The target is a HicB family antitoxin from a type II toxin-antitoxin system, or possibly a single domain of it. The binding site combined the edge of a sheet, around Cys25 to Gly29, with a helical face running from Asn38 to Lys52. The acidic Glu10, Asp12 and Asp30 lay to one side.

Target sequence: MRFKVVLEKEEDGGYSVHVPALPGCHTQGDNREEALMNAKEAIECYLEGLEKDKKSLESLPKIDIVTVAV

Starting design, an 80-residue minibinder: GKRKEKAIKKIANRILSLKLSRNKRSGIIRLQVIYLKEGGKEEAYDPDVDYMFFPFKSLKKAESFVKEFLPNRKVEYELN

Every structure and binding outcome here was computed, and none was measured. Each variant was built on the best design so far, called the baseline, and compared with it.

The first variant combined R30Y and M52Q. The binder's Arg30 had formed salt bridges with the target's Glu41 and Glu48 and rested against Cys45, while its Met52 lay against His26 and Thr27. The predicted verdict was a large loss. No reliable bound arrangement emerged, and either substitution could have been responsible.

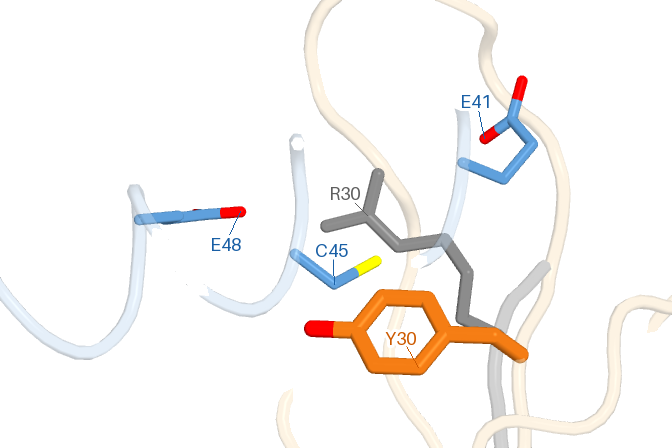
R30Y near the target's Glu41, Cys45 and Glu48, with the old side chain in gray, the new one in orange and target residues in blue. The close-ups each come from a single predicted structure, whose polar contacts are dashed; only those that persist from model to model count as bonds in the text.

R30F changed the same arginine on its own. Carrying it, the modelled complex appeared far less stable than the baseline. Again the binder could not be placed with confidence, suggesting that a rigid aromatic ring fitted poorly here.

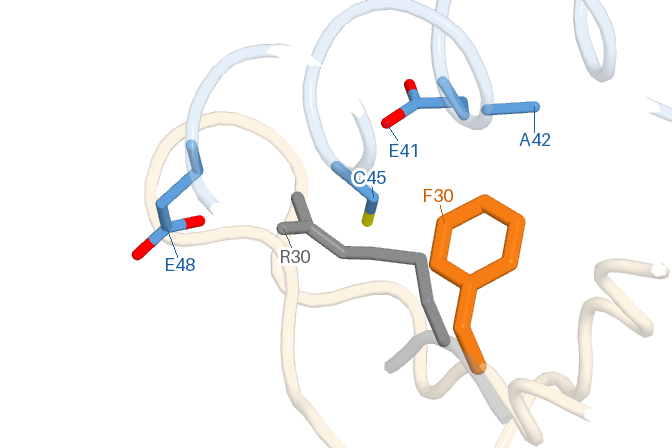
R30F with the target's Glu41, Ala42, Cys45 and Glu48.

P55N replaced a binder proline that sat against the target's Asn38. According to the prediction, it made the binder worse at holding the target. The asparagine hydrogen-bonded to Asn38 and touched Glu41, but proline's backbone rigidity may have been worth more.

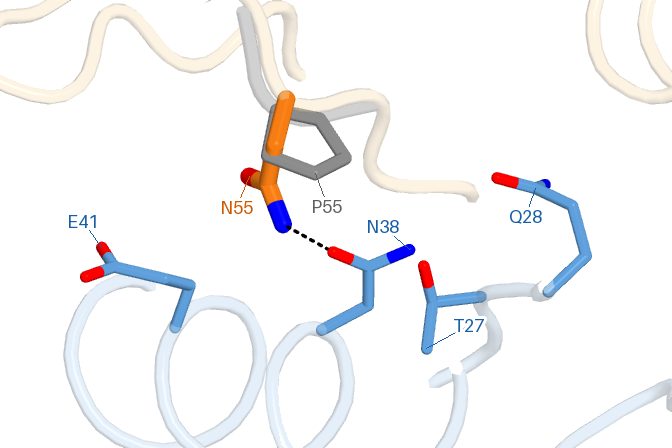
P55N beside the target's Thr27, Gln28, Asn38 and Glu41.

Next came G1S and E78D. The binder's Gly1 had no consistent contact, and its Glu78 formed a salt bridge with the target's Lys52. Predicted binding improved, and the pair entered the baseline. Ser1 grazed Asp30 and the shorter Asp78 kept the salt bridge, small differences that did not clearly explain the gain.

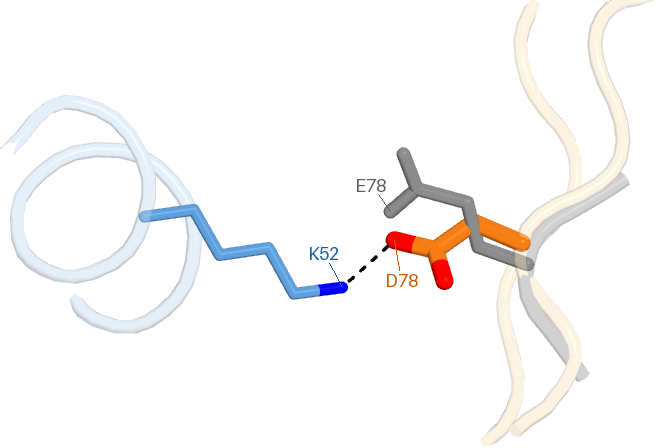
E78D and the target's Lys52.

R3E and F53W altered two well-connected binder residues. Arg3 formed salt bridges with the target's Asp12 and Asp30 and lay across Gly14, Gln28 and Gly29, while Phe53 nestled among Cys25, Ala42, Cys45 and Tyr46. The computed result was a heavy loss. Glu3 brought negative charge close to Glu10 and Asp12, a plausible source of repulsion. Trp53 kept the old contacts, though its bulk might also have hurt.

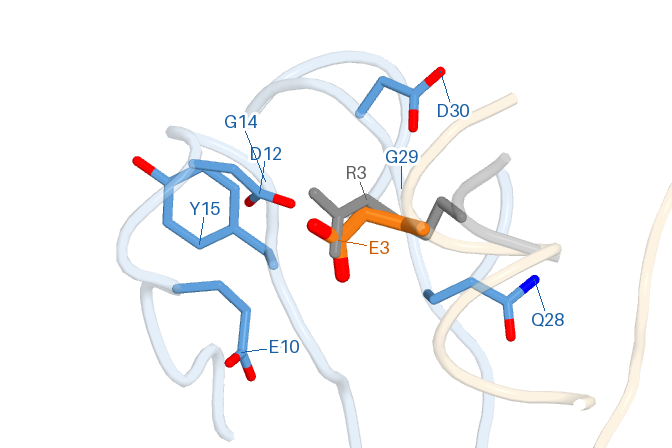
R3E among target residues including Glu10, Asp12 and Asp30.

Y51L and F53S both fell in the binder strand that paired with the target's sheet. Tyr51 made backbone hydrogen bonds to Gly24 and His26 and leaned on Tyr46, beside the hydrophobic patch covered by Phe53. The predicted complex looked much less stable, with no dependable docking position. Serine probably left that patch uncovered, although its effect was not separated from the leucine's.

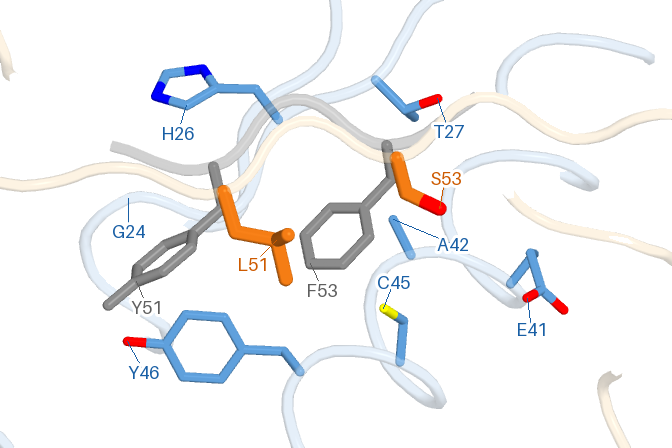
F53S and Y51L near the target's Gly24, His26, Cys45 and Tyr46.

S21Y enlarged a binder serine that only brushed the target's Cys45. The prediction had this variant holding the target far less well. Tyrosine did settle against Cys45, so the contacts gave no clear explanation, though the position may have had little room.

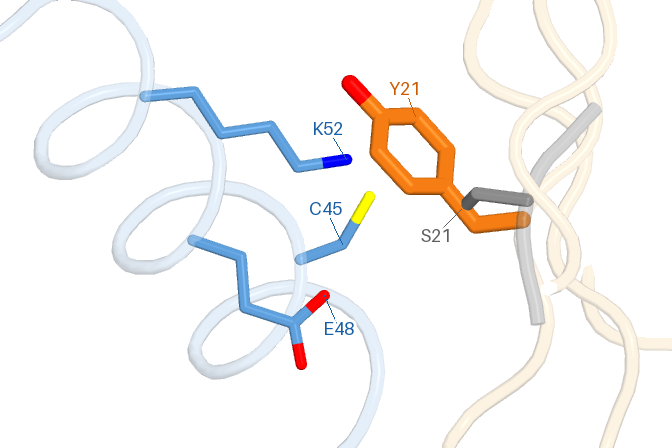
S21Y with the target's Cys45, Glu48 and Lys52.

R3A shortened the binder arginine facing Asp12 and Asp30, and N23R replaced an asparagine that hydrogen-bonded to the target's Glu41 and Glu44. Expected binding worsened sharply. Ala3 lost the salt bridges and the contact with Gly14, while Arg23 formed salt bridges with Glu41, Glu44 and Glu48. Those new charge pairs did not rescue the combination, and the cause remained ambiguous.

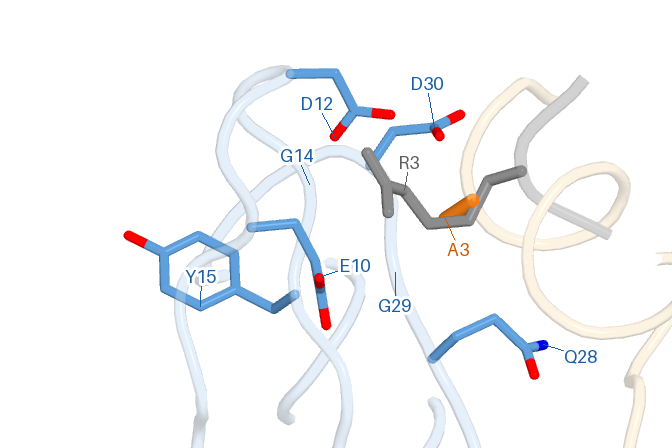
R3A near the target's Asp12, Gly14, Gln28 and Asp30.

M52F and F53G changed the binder methionine on His26 and Thr27 and the neighboring phenylalanine on the hydrophobic patch. The modelled verdict was a major loss. No convincing complex formed. Adjacent strand residues point in opposite directions, so a ring at 52 was unlikely to replace the one removed from 53.

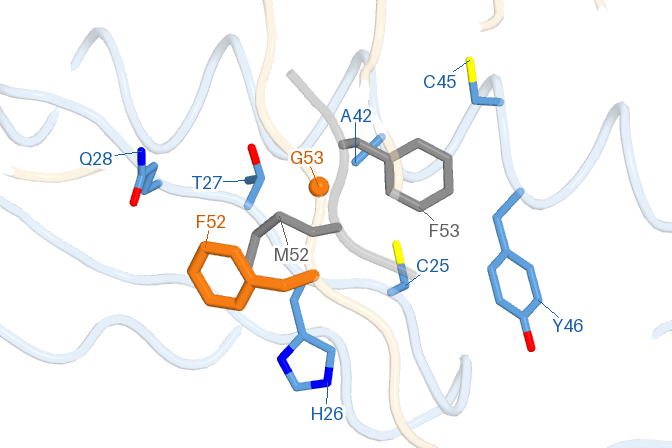
F53G and M52F near the target's Cys25, His26, Thr27 and Tyr46.

R30K and F53Y were conservative substitutions for the binder arginine bridging Glu41 and Glu48 and the phenylalanine beside Cys45. With both, the computed complex appeared far less stable. Lys30 touched Glu41 but lost both salt bridges and the Cys45 contact. Tyr53 retained its neighbors, yet may have put a hydroxyl in nonpolar surroundings. Either could have been costly.

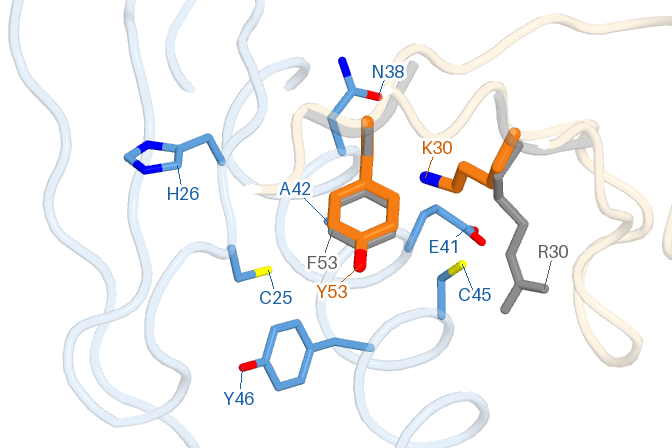
F53Y and R30K with the target's Cys25, Glu41, Cys45 and Tyr46.

S21L replaced the binder serine near Cys45, and D50N neutralized an aspartate that sat against the target's Gly24 and hydrogen-bonded to His26. Together they were predicted to weaken the binder's hold greatly. Leu21 found no lasting contact, and Asn50 stayed in place without the hydrogen bond. That lost bond, or extra bulk at 21 as with tyrosine, might have been the reason.

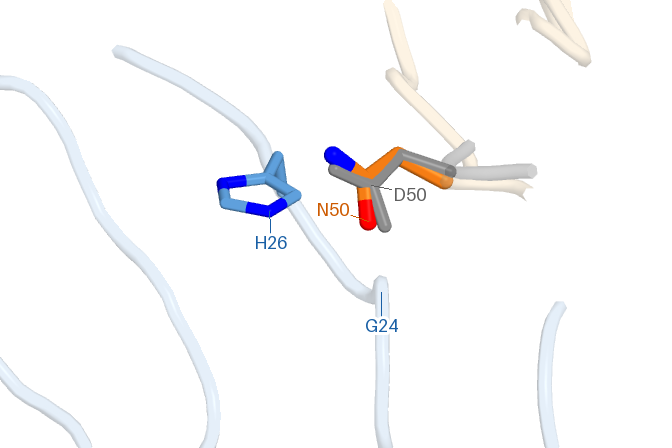
D50N beside the target's Gly24 and His26.

Y51T removed the binder ring that leaned on the target's Gly24 and Tyr46. Predicted binding held about steady, and the baseline stayed as it was. Threonine gave up that packing but preserved the backbone hydrogen bonds to Gly24 and His26, suggesting that strand pairing mattered more here than the ring.

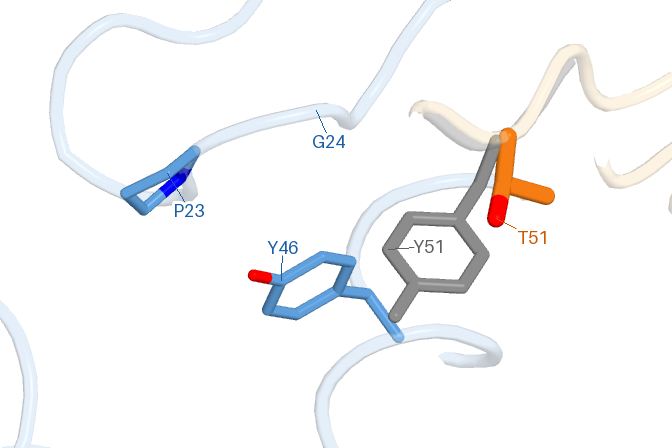
Y51T with the target's Pro23, Gly24 and Tyr46.

N23Q added one methylene to the binder asparagine that bonded to Glu41 and Glu44. The prediction was a steep loss. The binder no longer had a well-defined position on the target, perhaps because those hydrogen bonds depended on asparagine's exact reach.

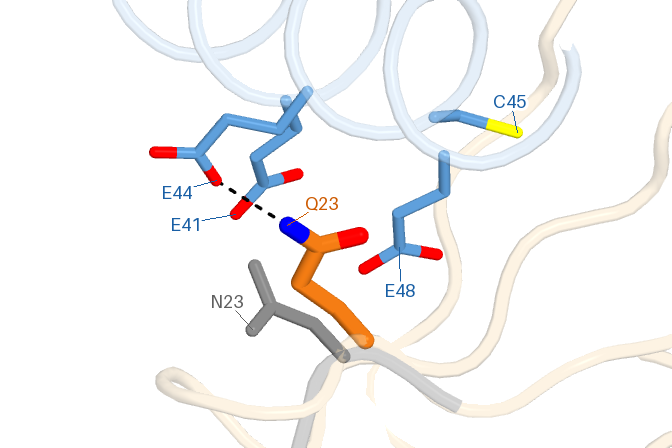
N23Q near the target's Glu41, Glu44, Cys45 and Glu48.

S1K and K10Y replaced the binder's Ser1, which grazed Asp30, and its Lys10, which formed a salt bridge with the target's Glu10. The modelled complex appeared less stable than the baseline. Neither new residue kept a steady contact, so losing the salt bridge was one possible cause.

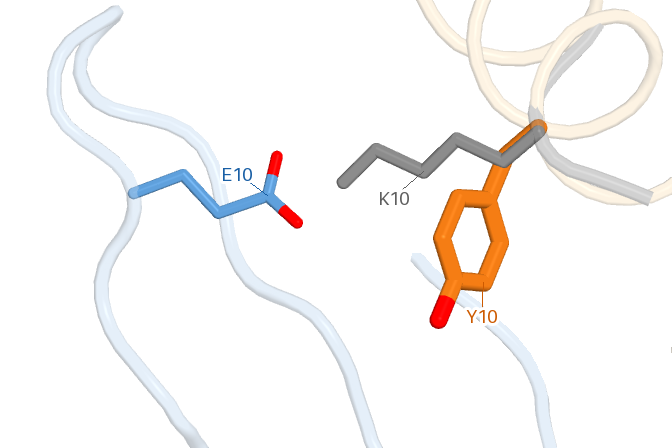
The binder's K10Y and the target's Glu10.

R3M exchanged the binder arginine that paired with Asp12 and Asp30 for an uncharged side chain. According to the prediction, the binder held the target better, and this became the baseline. Met3 lay across Glu10, Gly14, Gln28, Gly29 and Asp30, while the binder's Ser1 and the backbones of Lys2 and Met3 hydrogen-bonded to Asp30. Broad packing apparently served better than positive charge, and methionine offered more reach than alanine without glutamate's repulsion.

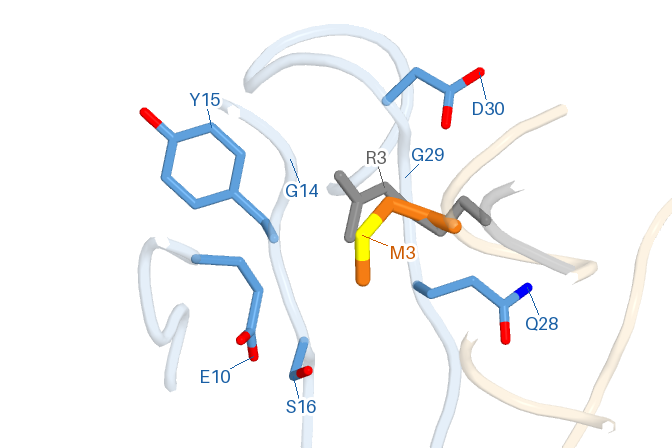
R3M among target residues including Glu10, Gly14, Gln28 and Asp30.

Y51F removed the hydroxyl from the binder ring on Tyr46, and D78E restored the original partner of the target's Lys52. Computed binding was essentially unchanged, so neither was carried forward. Both residues kept their contacts, hinting that the hydroxyl and the acid's length mattered little in this setting.

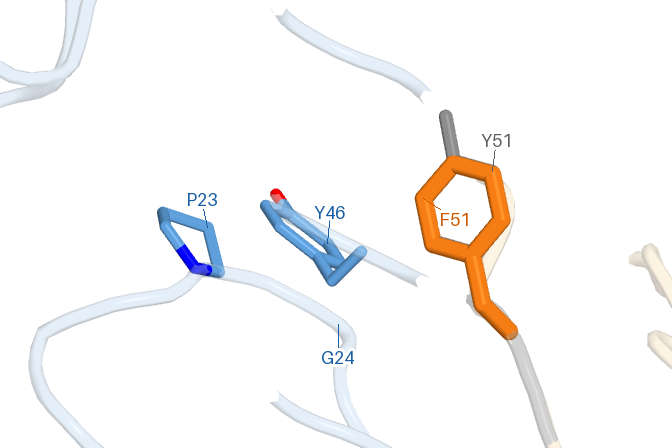
Y51F beside the target's Pro23, Gly24 and Tyr46.

N13D changed a binder loop residue with no regular target contact, and R30V shortened the arginine that spanned Glu41, Cys45 and Glu48. The predicted verdict was a gain, and both joined the baseline. Asp13 stayed off the target, Val30 touched only Cys45, and the binder's Arg25 picked up a salt bridge with Glu41. A compact, strand-favoring valine may have fitted where aromatic rings had not, with Arg25 taking over some charge pairing, but neither substitution was tested alone.

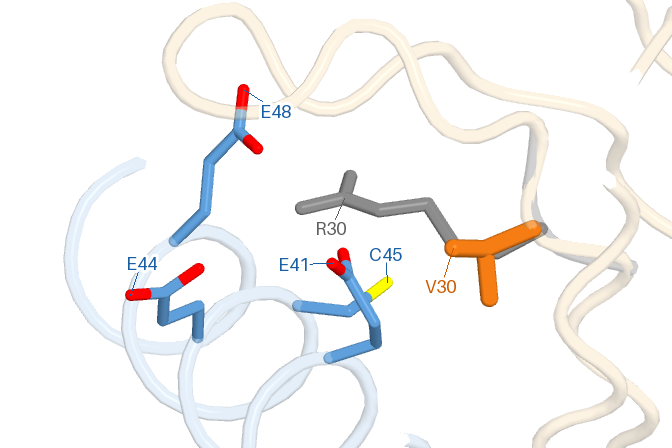
R30V with the target's Glu41, Glu44, Cys45 and Glu48.

The best design overall carried G1S, R3M, N13D, R30V and E78D. It was predicted to bind far better than the starting design, with a confidently modelled interface.

Final sequence: SKMKEKAIKKIADRILSLKLSRNKRSGIIVLQVIYLKEGGKEEAYDPDVDYMFFPFKSLKKAESFVKEFLPNRKVEYDLN

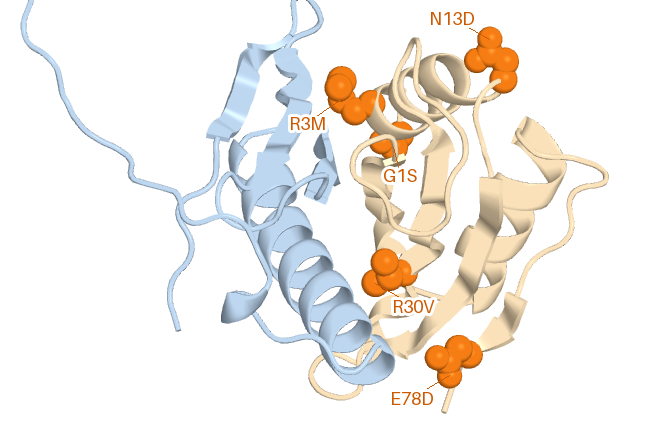
The final complex, with the target in pale blue, the binder in pale orange and side chains that differ from the start as orange spheres.

Against this target, the predictions favored a binder strand paired with Gly24 and His26, with phenylalanine at binder position 53 covering Cys25, Ala42, Cys45 and Tyr46. Every variant replacing that ring did much worse, although each carried a second substitution. Position 51 accepted threonine or phenylalanine with its backbone bonds intact, and proline beat asparagine at 55.

Facing the target's helix, the predictions favored asparagine at binder position 23 for Glu41 and Glu44, a small serine at 21 and an acid at 78 for Lys52. Valine at 30 against Cys45 worked in combination with Asp13. At position 3, a long, uncharged methionine was preferred across Gly14, Gln28 and Gly29. They argued against aromatic rings at 30, bulk at 21, a longer side chain at 23 and, less certainly, negative charge at 3. Extra salt bridges alone were a poor guide to predicted binding.